Scientist: Which surface of the target, a bacterial DUF4268 domain-containing protein, does this nanobody cover?

Colleague: A patch where strands and a loop lie beside a helix. The structures and binding effects are all computed, not measured, and may be mistaken.

Scientist: Here are the sequences, numbered sequentially rather than by an antibody scheme.

Target: MTKQEKYPVYFQSLIDELREQHNFTNARRPGQGKPYYAFASGTTGIKYVAGFDSKGGQVYTALGIYSKDHEKNKAIFDALEERKSEIEGRFGMQLEWYRRDDIVRSSLGLWREGDIDSDEHALATIKAWHIENLLKFKAVFTSEIQRARETLQSF

Starting nanobody: EVQLVESGGGLVQAGGSLRLSCAASGFTLSGASVTWYRQAPGKEREWVAAIIGGDFTFYADSVKGRFTISRDNSKNTVYLQMNSLKPEDTAVYYCNVNKQVEPRRFAEYWGQGTQVTVSS

In silico complex, binder last:
């Protein structure tokens, strides 16, 4: 199987477990051939993302600030970053923060080694890692996203 | 200060059973990937069984159908039930955990091991 054929299989398995065992999502099907899946957070333009780096060898879990409005994305990012120490304390480790002024999107997240071409045991390890961190992102960021939105409405 | 402590090893006749325990302190095993390895004298350490988040289990071919890995989250402990033991199963058994500690770095933890000896 090609990588593009393997991604839908992986993400279908991830989506099914997140829906059936964790009530994390109502999603039922992955996109075709994409090395990532972006789950709705309940806030337009903000996603919880699980993915494989397109260059291979790396896997990520992230909060994506993905609206089409550059200024809005950076304002949300900055509001979250003002609380970086508190957020990382609740999350239980440091995160990597990517403002990316040169593009519309911003994100923050974490990485591990892994590849879609890995064997069944390694892919199960990656899946468990994605589930753990997606759940942790939702647990920590639900209130932080709401706080950031309220801060922006005050200005 | 993560600690892993194996127990439950001992001497047993071929065909017998043992249950190994790996008890964790300093973090929770719920959702963690825990792997049992073994090392016989003069041999390299080899992978035996793993339990991964969502309680997926994996076994080396040499132990499939005889060994069962399980997790008891209330006791923060992973078990290896070893049935139909053979002299070839004689080894020191170790449990292993990899825990992410930074956005790009994992720390690896090992127990000190527990001896299993299977007499013919």
């Amino acid at each position: 199987m090609t990588k593009q054929e393997k991604y839908p299989v992986y993400f279908q398995s991830l989506i099914d477990e997140l829906r059936e065992q964790h009530n994390f999502t109502n999603a039922r099907r992955p996109g075709q051939g994409k090395p990532y899946y972006a789950f709705a957070s309940g806030t337009t333009g903000i996603k919880y993302v699980a993915g494989f780096d397109s260059k291979g060898g790396q896997v990520y879990t992230a909060l994506g600030i993905y609206s089409k409005d550059h200024e809005k994305n950076k304002a949300i990012f900055d509001a979250l970053e003002e609380r970086k120490s508190e957020i990382e304390g609740r999350f239980g480790m440091q995160l990597e923060w990517y403002r990316r002024d040169d593009i519309v999107r911003s994100s923050l997240g974490l990485w591990r080694e892994g590849d879609i071409d890995s064997d069944e045991h390694a892919l199960a390890t990656i899946k468990a890692w994605h589930i753990e961190n997606l759940l942790k992102f939702k647990a920590v960021f639900t209130s932080e996203i709401q706080r950031a939105r309220e801060t922006l409405q005050s200005f | 200060e993560v600690q892993l402590v194996e127990s439950g090893g001992g001497l047993v006749q071929a065909g017998g059973s043992l249950r190994l325990s790996c008890a964790a302190s300093g973090f929770t095993l719920s959702g963690a990937s825990v792997t049992w390895y073994r090392q016989a004298p003069g041999k390299e350490r080899e992978w035996v069984a793993a339990i991964i988040g969502g309680d997926f289990t994996f076994y080396a071919d040499s132990v499939k159908g005889r060994f069962t890995i399980s997790r008891d989250n209330s006791k923060n402990t992973v078990y290896l039930q070893m049935n139909s033991l053979k002299p070839e199963d004689t080894a020191v058994y170790y449990c292993n955990v990899n825990k992410q500690v930074e956005p790009r770095r994992f720390a690896e933890y090992w127990g000190q091991g527990t001896q299993v000896t299977v007499s013919s």

The first step is E102L with P103N, in the binder's CDR3. Glu102 grazes the target's Met93, while Pro103 rests against its Gln94, Leu95, Glu96 and Leu110 and shares a backbone hydrogen bond with Trp111. Is the pair predicted to strengthen binding?

Colleague: No, predicted binding gets far weaker, with no reliable pose. Proline's rigid ring may hold the backbone ready for Trp111, though either mutation could be responsible.

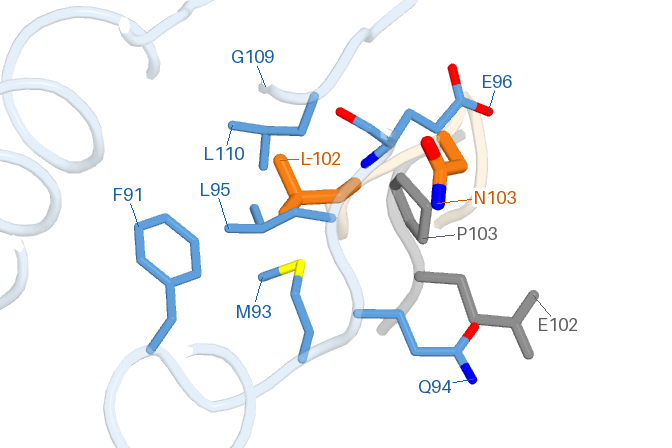
P103N and E102L overlaid near the target's Met93, Glu96 and Leu110, with old side chains gray, new ones orange and target residues blue. These views use one predicted model apiece and draw its polar contacts as dashes; the description keeps to bonds found in a majority of the models.

Scientist: Could K99R with E102G weaken the predicted interaction? In CDR3, Lys99 has no lasting contact, and Glu102 only brushes the target's Met93.

Colleague: Unlikely; it should strengthen it, so this becomes the current lead. Arg99 stays unengaged, Gly102 skims Met93 and Gln94, and the binder's Phe106 loses the target's Trp129. The contacts don't explain the gain, though glycine might ease the loop's turn.

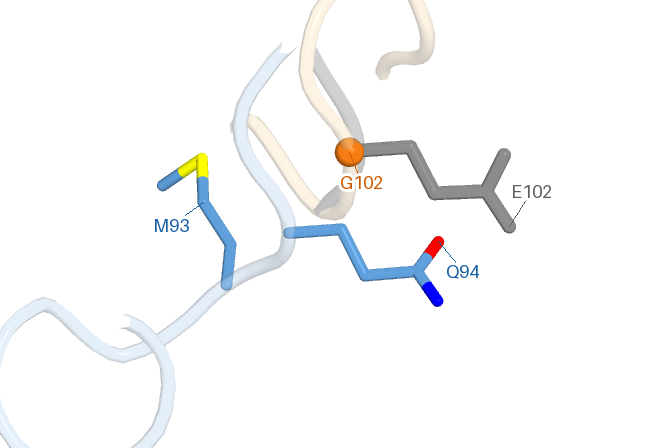
E102G beside the target's Met93 and Gln94.

Scientist: In CDR2, Phe56 leans on the target's Glu17, and Phe58 on its helix at Glu120, His121 and Ala124. Is predicted binding lost with F56P and F58L?

Colleague: Yes, it is expected to decline. The binder shifts, putting Pro56 on the target's Ala139 and Leu58 on Leu135 and Lys136, while its Ala50 leaves His121. A flat aromatic ring may locate the helix better than leucine, but proline could also distort CDR2.

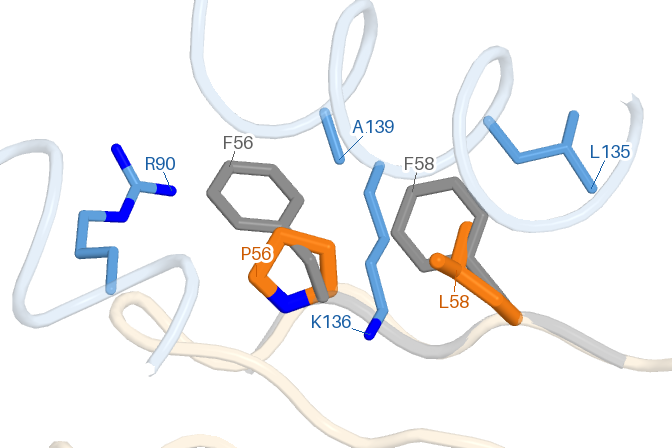
F58L and F56P overlaid near the target's Leu135, Lys136 and Ala139.

Scientist: Does F56V with P103L improve modelled binding? They replace the ring against the target's Glu17 and the proline bonded to its Trp111.

Colleague: No, predicted binding is much weaker, in a different pose. Val56 just reaches the target's Arg90, and Leu103 touches only Glu96. The backbone bond is gone, suggesting that hydrophobicity alone cannot replace proline.

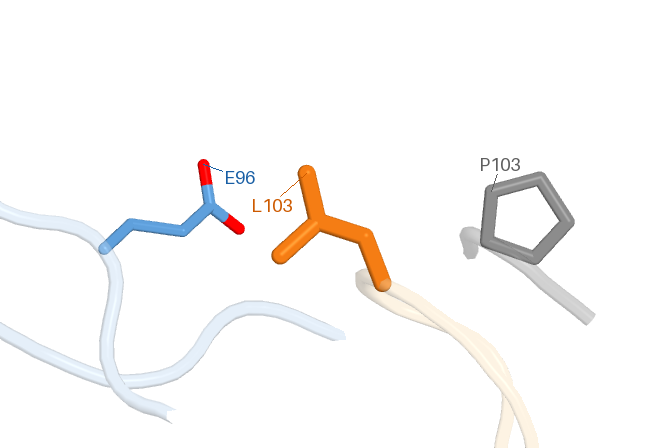
P103L overlaid beside the target's Glu96.

Scientist: Gly102 skims the target's Met93 and Gln94. Its CDR3 neighbour Arg104 lies against Glu96 and Trp111, forming a salt bridge with Glu96 and a hydrogen bond with Tyr98. Could G102L with R104A weaken the predicted interaction?

Colleague: Yes, it likely weakens it greatly, and no convincing pose emerges. Alanine has neither arginine's charge nor its reach, and leucine may also hinder the turn.

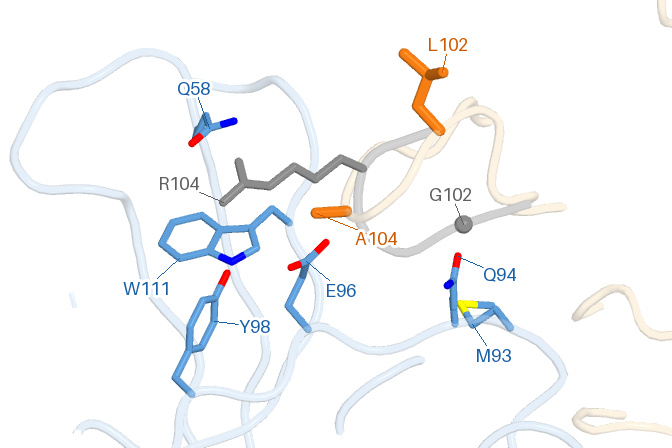
R104A and G102L near the target's Met93, Glu96, Tyr98 and Trp111.

Scientist: Is predicted binding lost with S33G and R104F? Ser33 in CDR1 has no regular contact, whereas Arg104 pairs with the target's Glu96.

Colleague: Yes, it falls steeply in the prediction, leaving the placement uncertain. Phenylalanine offers bulk but cannot form a salt bridge. Glycine might loosen CDR1 too.

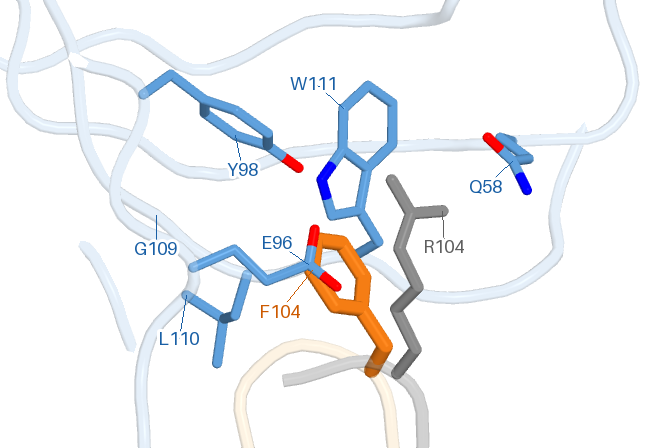
R104F overlaid near the target's Glu96, Tyr98 and Trp111.

Scientist: Gln100 in CDR3 nestles against the target's Met93, Leu110 and Trp129, hydrogen bonding to Trp129 and the Trp111 backbone. Gly102 lightly meets Met93 and Gln94. Does Q100W with G102H strengthen predicted binding?

Colleague: No, it is expected to be far weaker, without a dependable pose. Glutamine's slim amide both donates and accepts hydrogen bonds. Tryptophan cannot copy that, and both new rings may crowd the site.

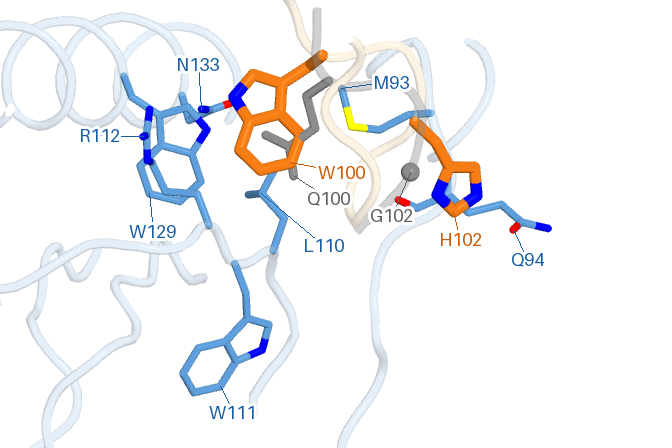
Q100W and G102H overlaid near the target's Met93, Trp111 and Trp129.

Scientist: Could Q100Y with R104K weaken the modelled interaction? Gln100 bonds to the target's Trp111 and Trp129, and Arg104 to Glu96 and Tyr98.

Colleague: Yes, a large loss is predicted, with no settled pose. Lysine keeps the charge, but both hydrogen bonding groups change shape, probably mismatching their partners.

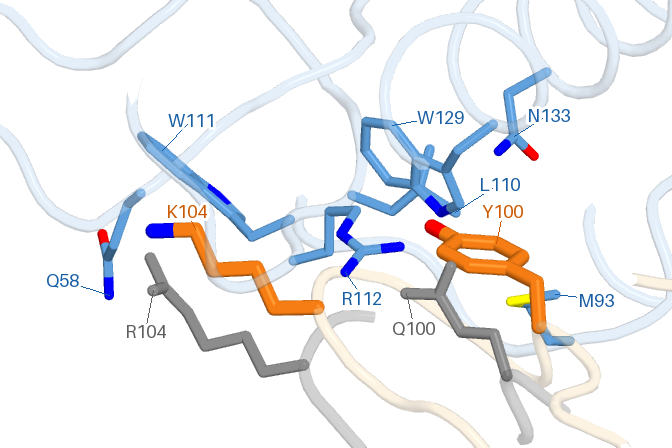
Q100Y and R104K overlaid near the target's Gln58, Trp111 and Trp129.

Scientist: Neither Val34 in CDR1 nor Tyr59 in CDR2 touches the target consistently. Is predicted binding lost with V34M and Y59F?

Colleague: No, a gain is predicted, and both join the current lead. Neither new residue engages the target, so contacts offer no explanation. The nanobody's own packing might improve.

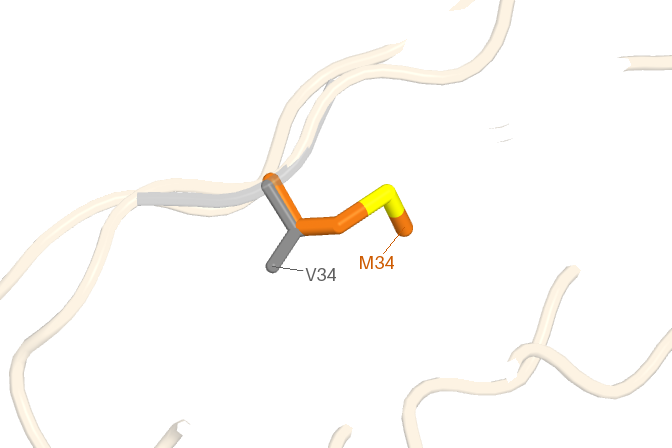
V34M, with no target residue close enough to draw.

Scientist: Does F58L with P103S strengthen computed binding? Phe58 covers the target's helix around His121, and Pro103 lies along Gln94 to Glu96.

Colleague: No, predicted binding gets much weaker. The binder shifts, Leu58 again lands on Leu135 and Lys136, and Ser103 holds no stable contact. That repeated move suggests Phe58 helps position the nanobody.

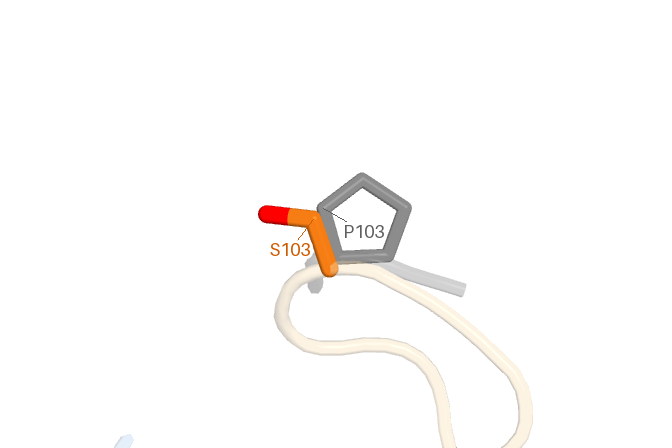
P103S overlaid, with no target residue close enough to draw.

Scientist: In the current lead's CDR2, Ala50 grazes the target's His121, and Phe56 now lacks a persistent contact. Could A50L with F56Y weaken the predicted interaction?

Colleague: Yes, it likely weakens it. Yet Leu50 presses on His121, Tyr56 on Glu17, and the binder's Ile52 gains Ala128. These contacts don't explain the decline; touching more need not mean fitting better.

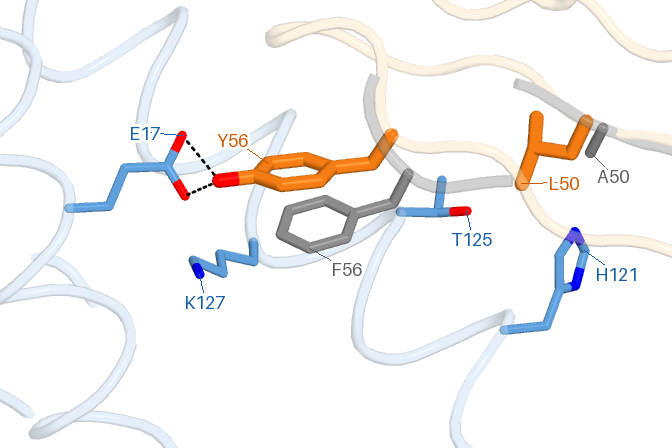
F56Y and A50L near the target's Glu17 and His121.

Scientist: Is predicted binding lost with A50N and F106E? Ala50 brushes the target's His121, and Phe106 in CDR3 rests on its Arg112.

Colleague: Yes, it is expected to drop sharply, although Asn50 packs and hydrogen bonds with His121, and Glu106 lies against Arg112 in a salt bridge. Perhaps those bonds fail to repay the cost of stripping water from polar groups.

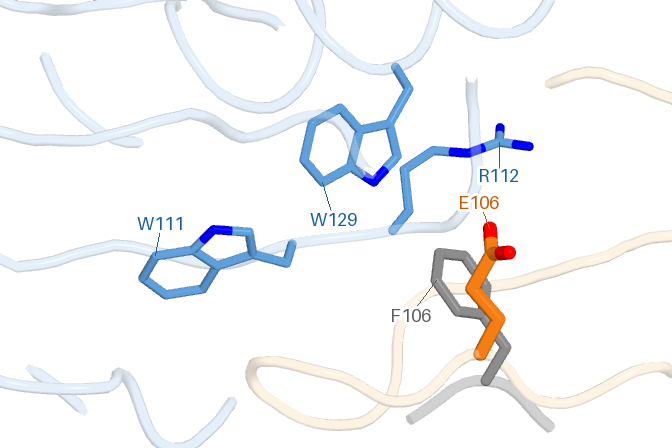
F106E near the target's Trp111, Arg112 and Trp129.

Scientist: Does F56W with P103E strengthen modelled binding? Phe56 has no steady partner, while Pro103 sits against the target's Glu96 and bonds to Trp111.

Colleague: No, predicted binding is far weaker, and the pose is unresolved. Besides removing proline's constraint, glutamate could repel Glu96. Tryptophan's share is unknown.

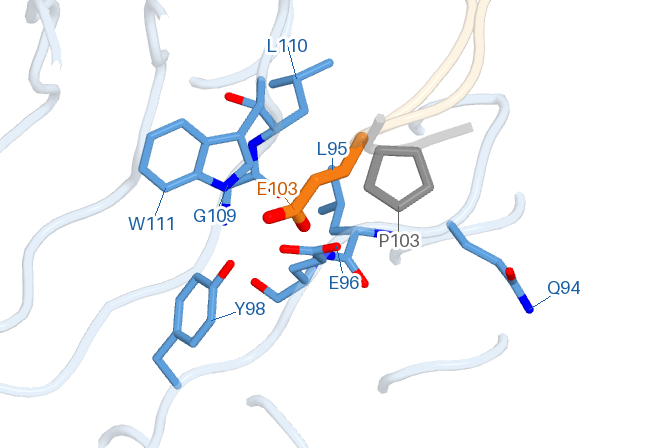
P103E overlaid near the target's Gln94, Glu96 and Trp111.

Scientist: Could G54A with R104K weaken the computed interaction? Gly54 in CDR2 makes no sustained contact, and Arg104 bonds to the target's Glu96 and Tyr98.

Colleague: Yes, it should weaken it. Ala54 stays unengaged. Lys104 still lies against Glu96 and Trp111, but the salt bridge and Tyr98 bond disappear, and the binder's Pro103 loses Leu110. Arginine's broad guanidinium group seems to matter beyond its charge, though G54A may contribute.

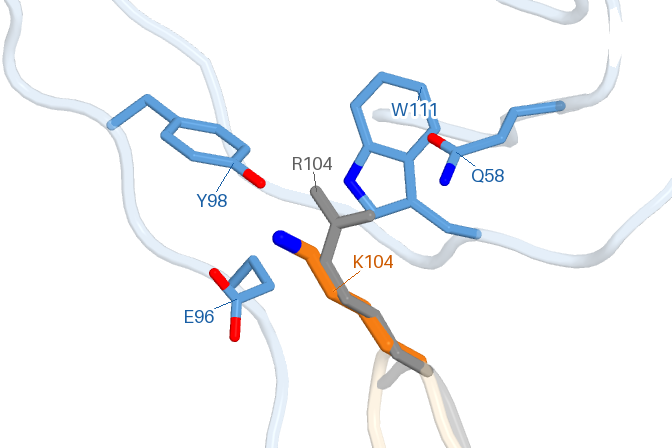
R104K near the target's Glu96, Tyr98 and Trp111.

Scientist: Phe58 rests on the target's helix, and Phe106 on its Arg112. Is predicted binding lost with F58G and F106P?

Colleague: Yes, a severe decline is predicted, with no trustworthy pose. Removing both aromatic rings probably strips support from two parts of the interface.

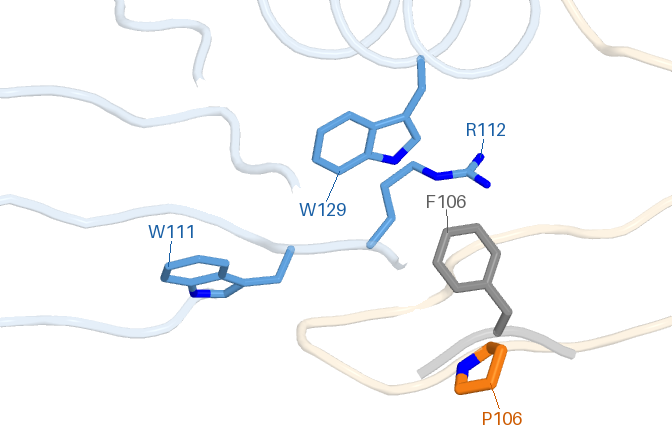
F106P overlaid near the target's Trp111, Arg112 and Trp129.

Scientist: Does G53W with Q100V strengthen predicted binding? Gly53 in CDR2 just reaches the target's Ala128, while Gln100 bonds to Trp111 and Trp129.

Colleague: No, it is expected to be much weaker, with no clear placement. Valine's side chain cannot make those hydrogen bonds, and tryptophan may collide with the helix.

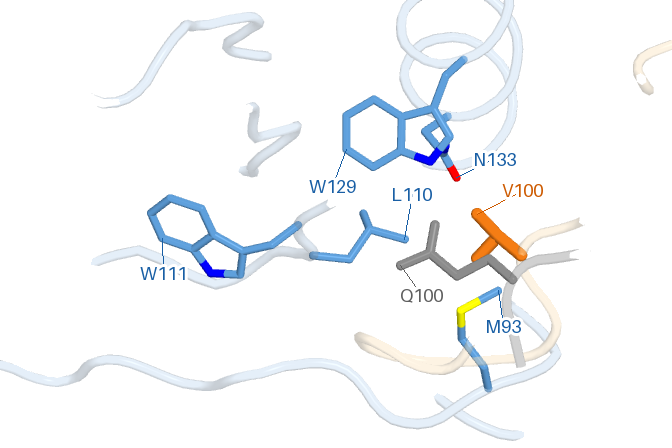
Q100V overlaid near the target's Leu110, Trp111 and Trp129.

Scientist: Could F56Q with E108D weaken the modelled interaction? Neither Phe56 nor CDR3's Glu108 keeps contact with the target.

Colleague: Unlikely; it should strengthen it, making this the current lead. Gln56 brushes the target's Glu120 and Ala124, while Asp108 stays unengaged. The binder's Phe106 regains Trp129, though Pro103 loses Leu110. A flexible polar residue may suit this edge, but neither mutation can be credited alone.

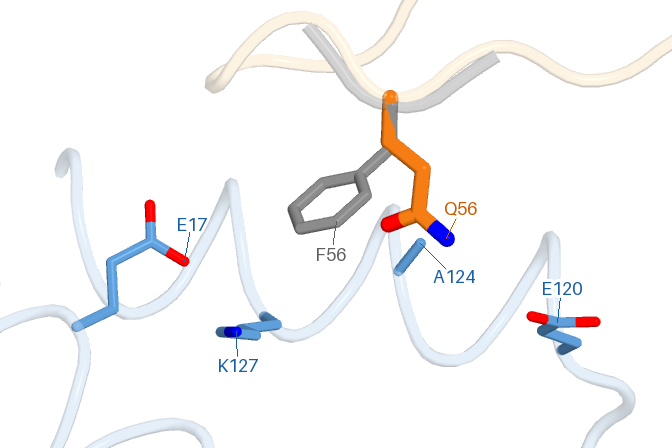
F56Q near the target's Glu120 and Ala124.

Scientist: Is predicted binding lost with F58Y and F106Y? Phe58 covers the target's Glu120, His121 and Ala124, and Phe106 its Arg112 and Trp129.

Colleague: Yes, it declines heavily in the prediction, and no firm pose remains. Each ring gains just a hydroxyl, so at least one site may lack room or a partner for it.

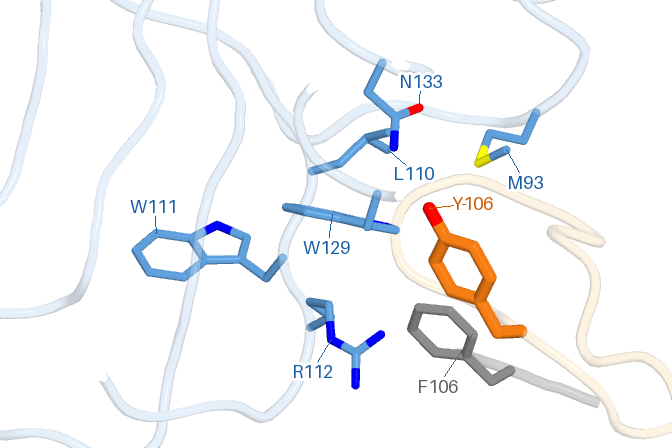
F106Y overlaid near the target's Leu110, Arg112 and Trp129.

Scientist: Which design comes out best overall?

Colleague: The one carrying V34M, F56Q, Y59F, K99R, E102G and E108D. It is predicted to bind far better than the start, with a confidently modelled interface.

Final nanobody: EVQLVESGGGLVQAGGSLRLSCAASGFTLSGASMTWYRQAPGKEREWVAAIIGGDQTFFADSVKGRFTISRDNSKNTVYLQMNSLKPEDTAVYYCNVNRQVGPRRFADYWGQGTQVTVSS

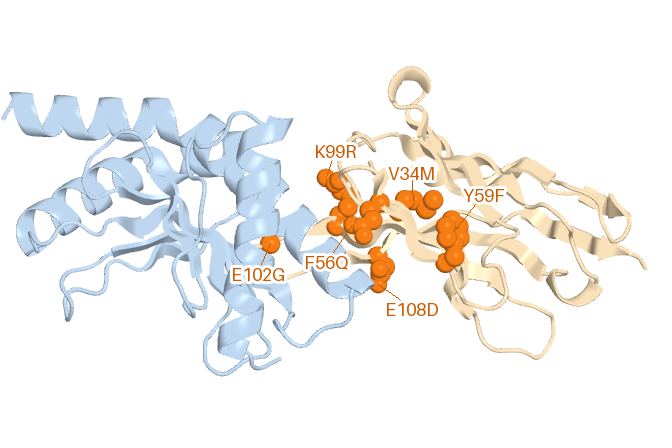
The final complex, with the target pale blue, the binder pale orange and side chains that differ from the start as orange spheres.

Scientist: So what does this target want from a binder?

Colleague: In CDR3, the predictions favor Gln100's amide bonding to the target's Trp111 and Trp129, and rigid Pro103 pairing with the Trp111 backbone. They favor Arg104 for the salt bridge to Glu96 and hydrogen bonds to Tyr98 and, in the final design, Gln58. Phenylalanine is preferred at binder position 106, against Arg112 and Trp129, and at 58, against the helix, where the binder's Ile52 and framework Trp47 add packing on His121.

The predicted gains come from residues with little or no target contact, including a glycine at 102 and a polar glutamine at 56. Mutations always come in pairs, so individual effects remain inferences. Still, the predictions argue against bulk at 102, larger residues at 50, and replacing the central contact residues, even with close relatives such as lysine for arginine or tyrosine for phenylalanine.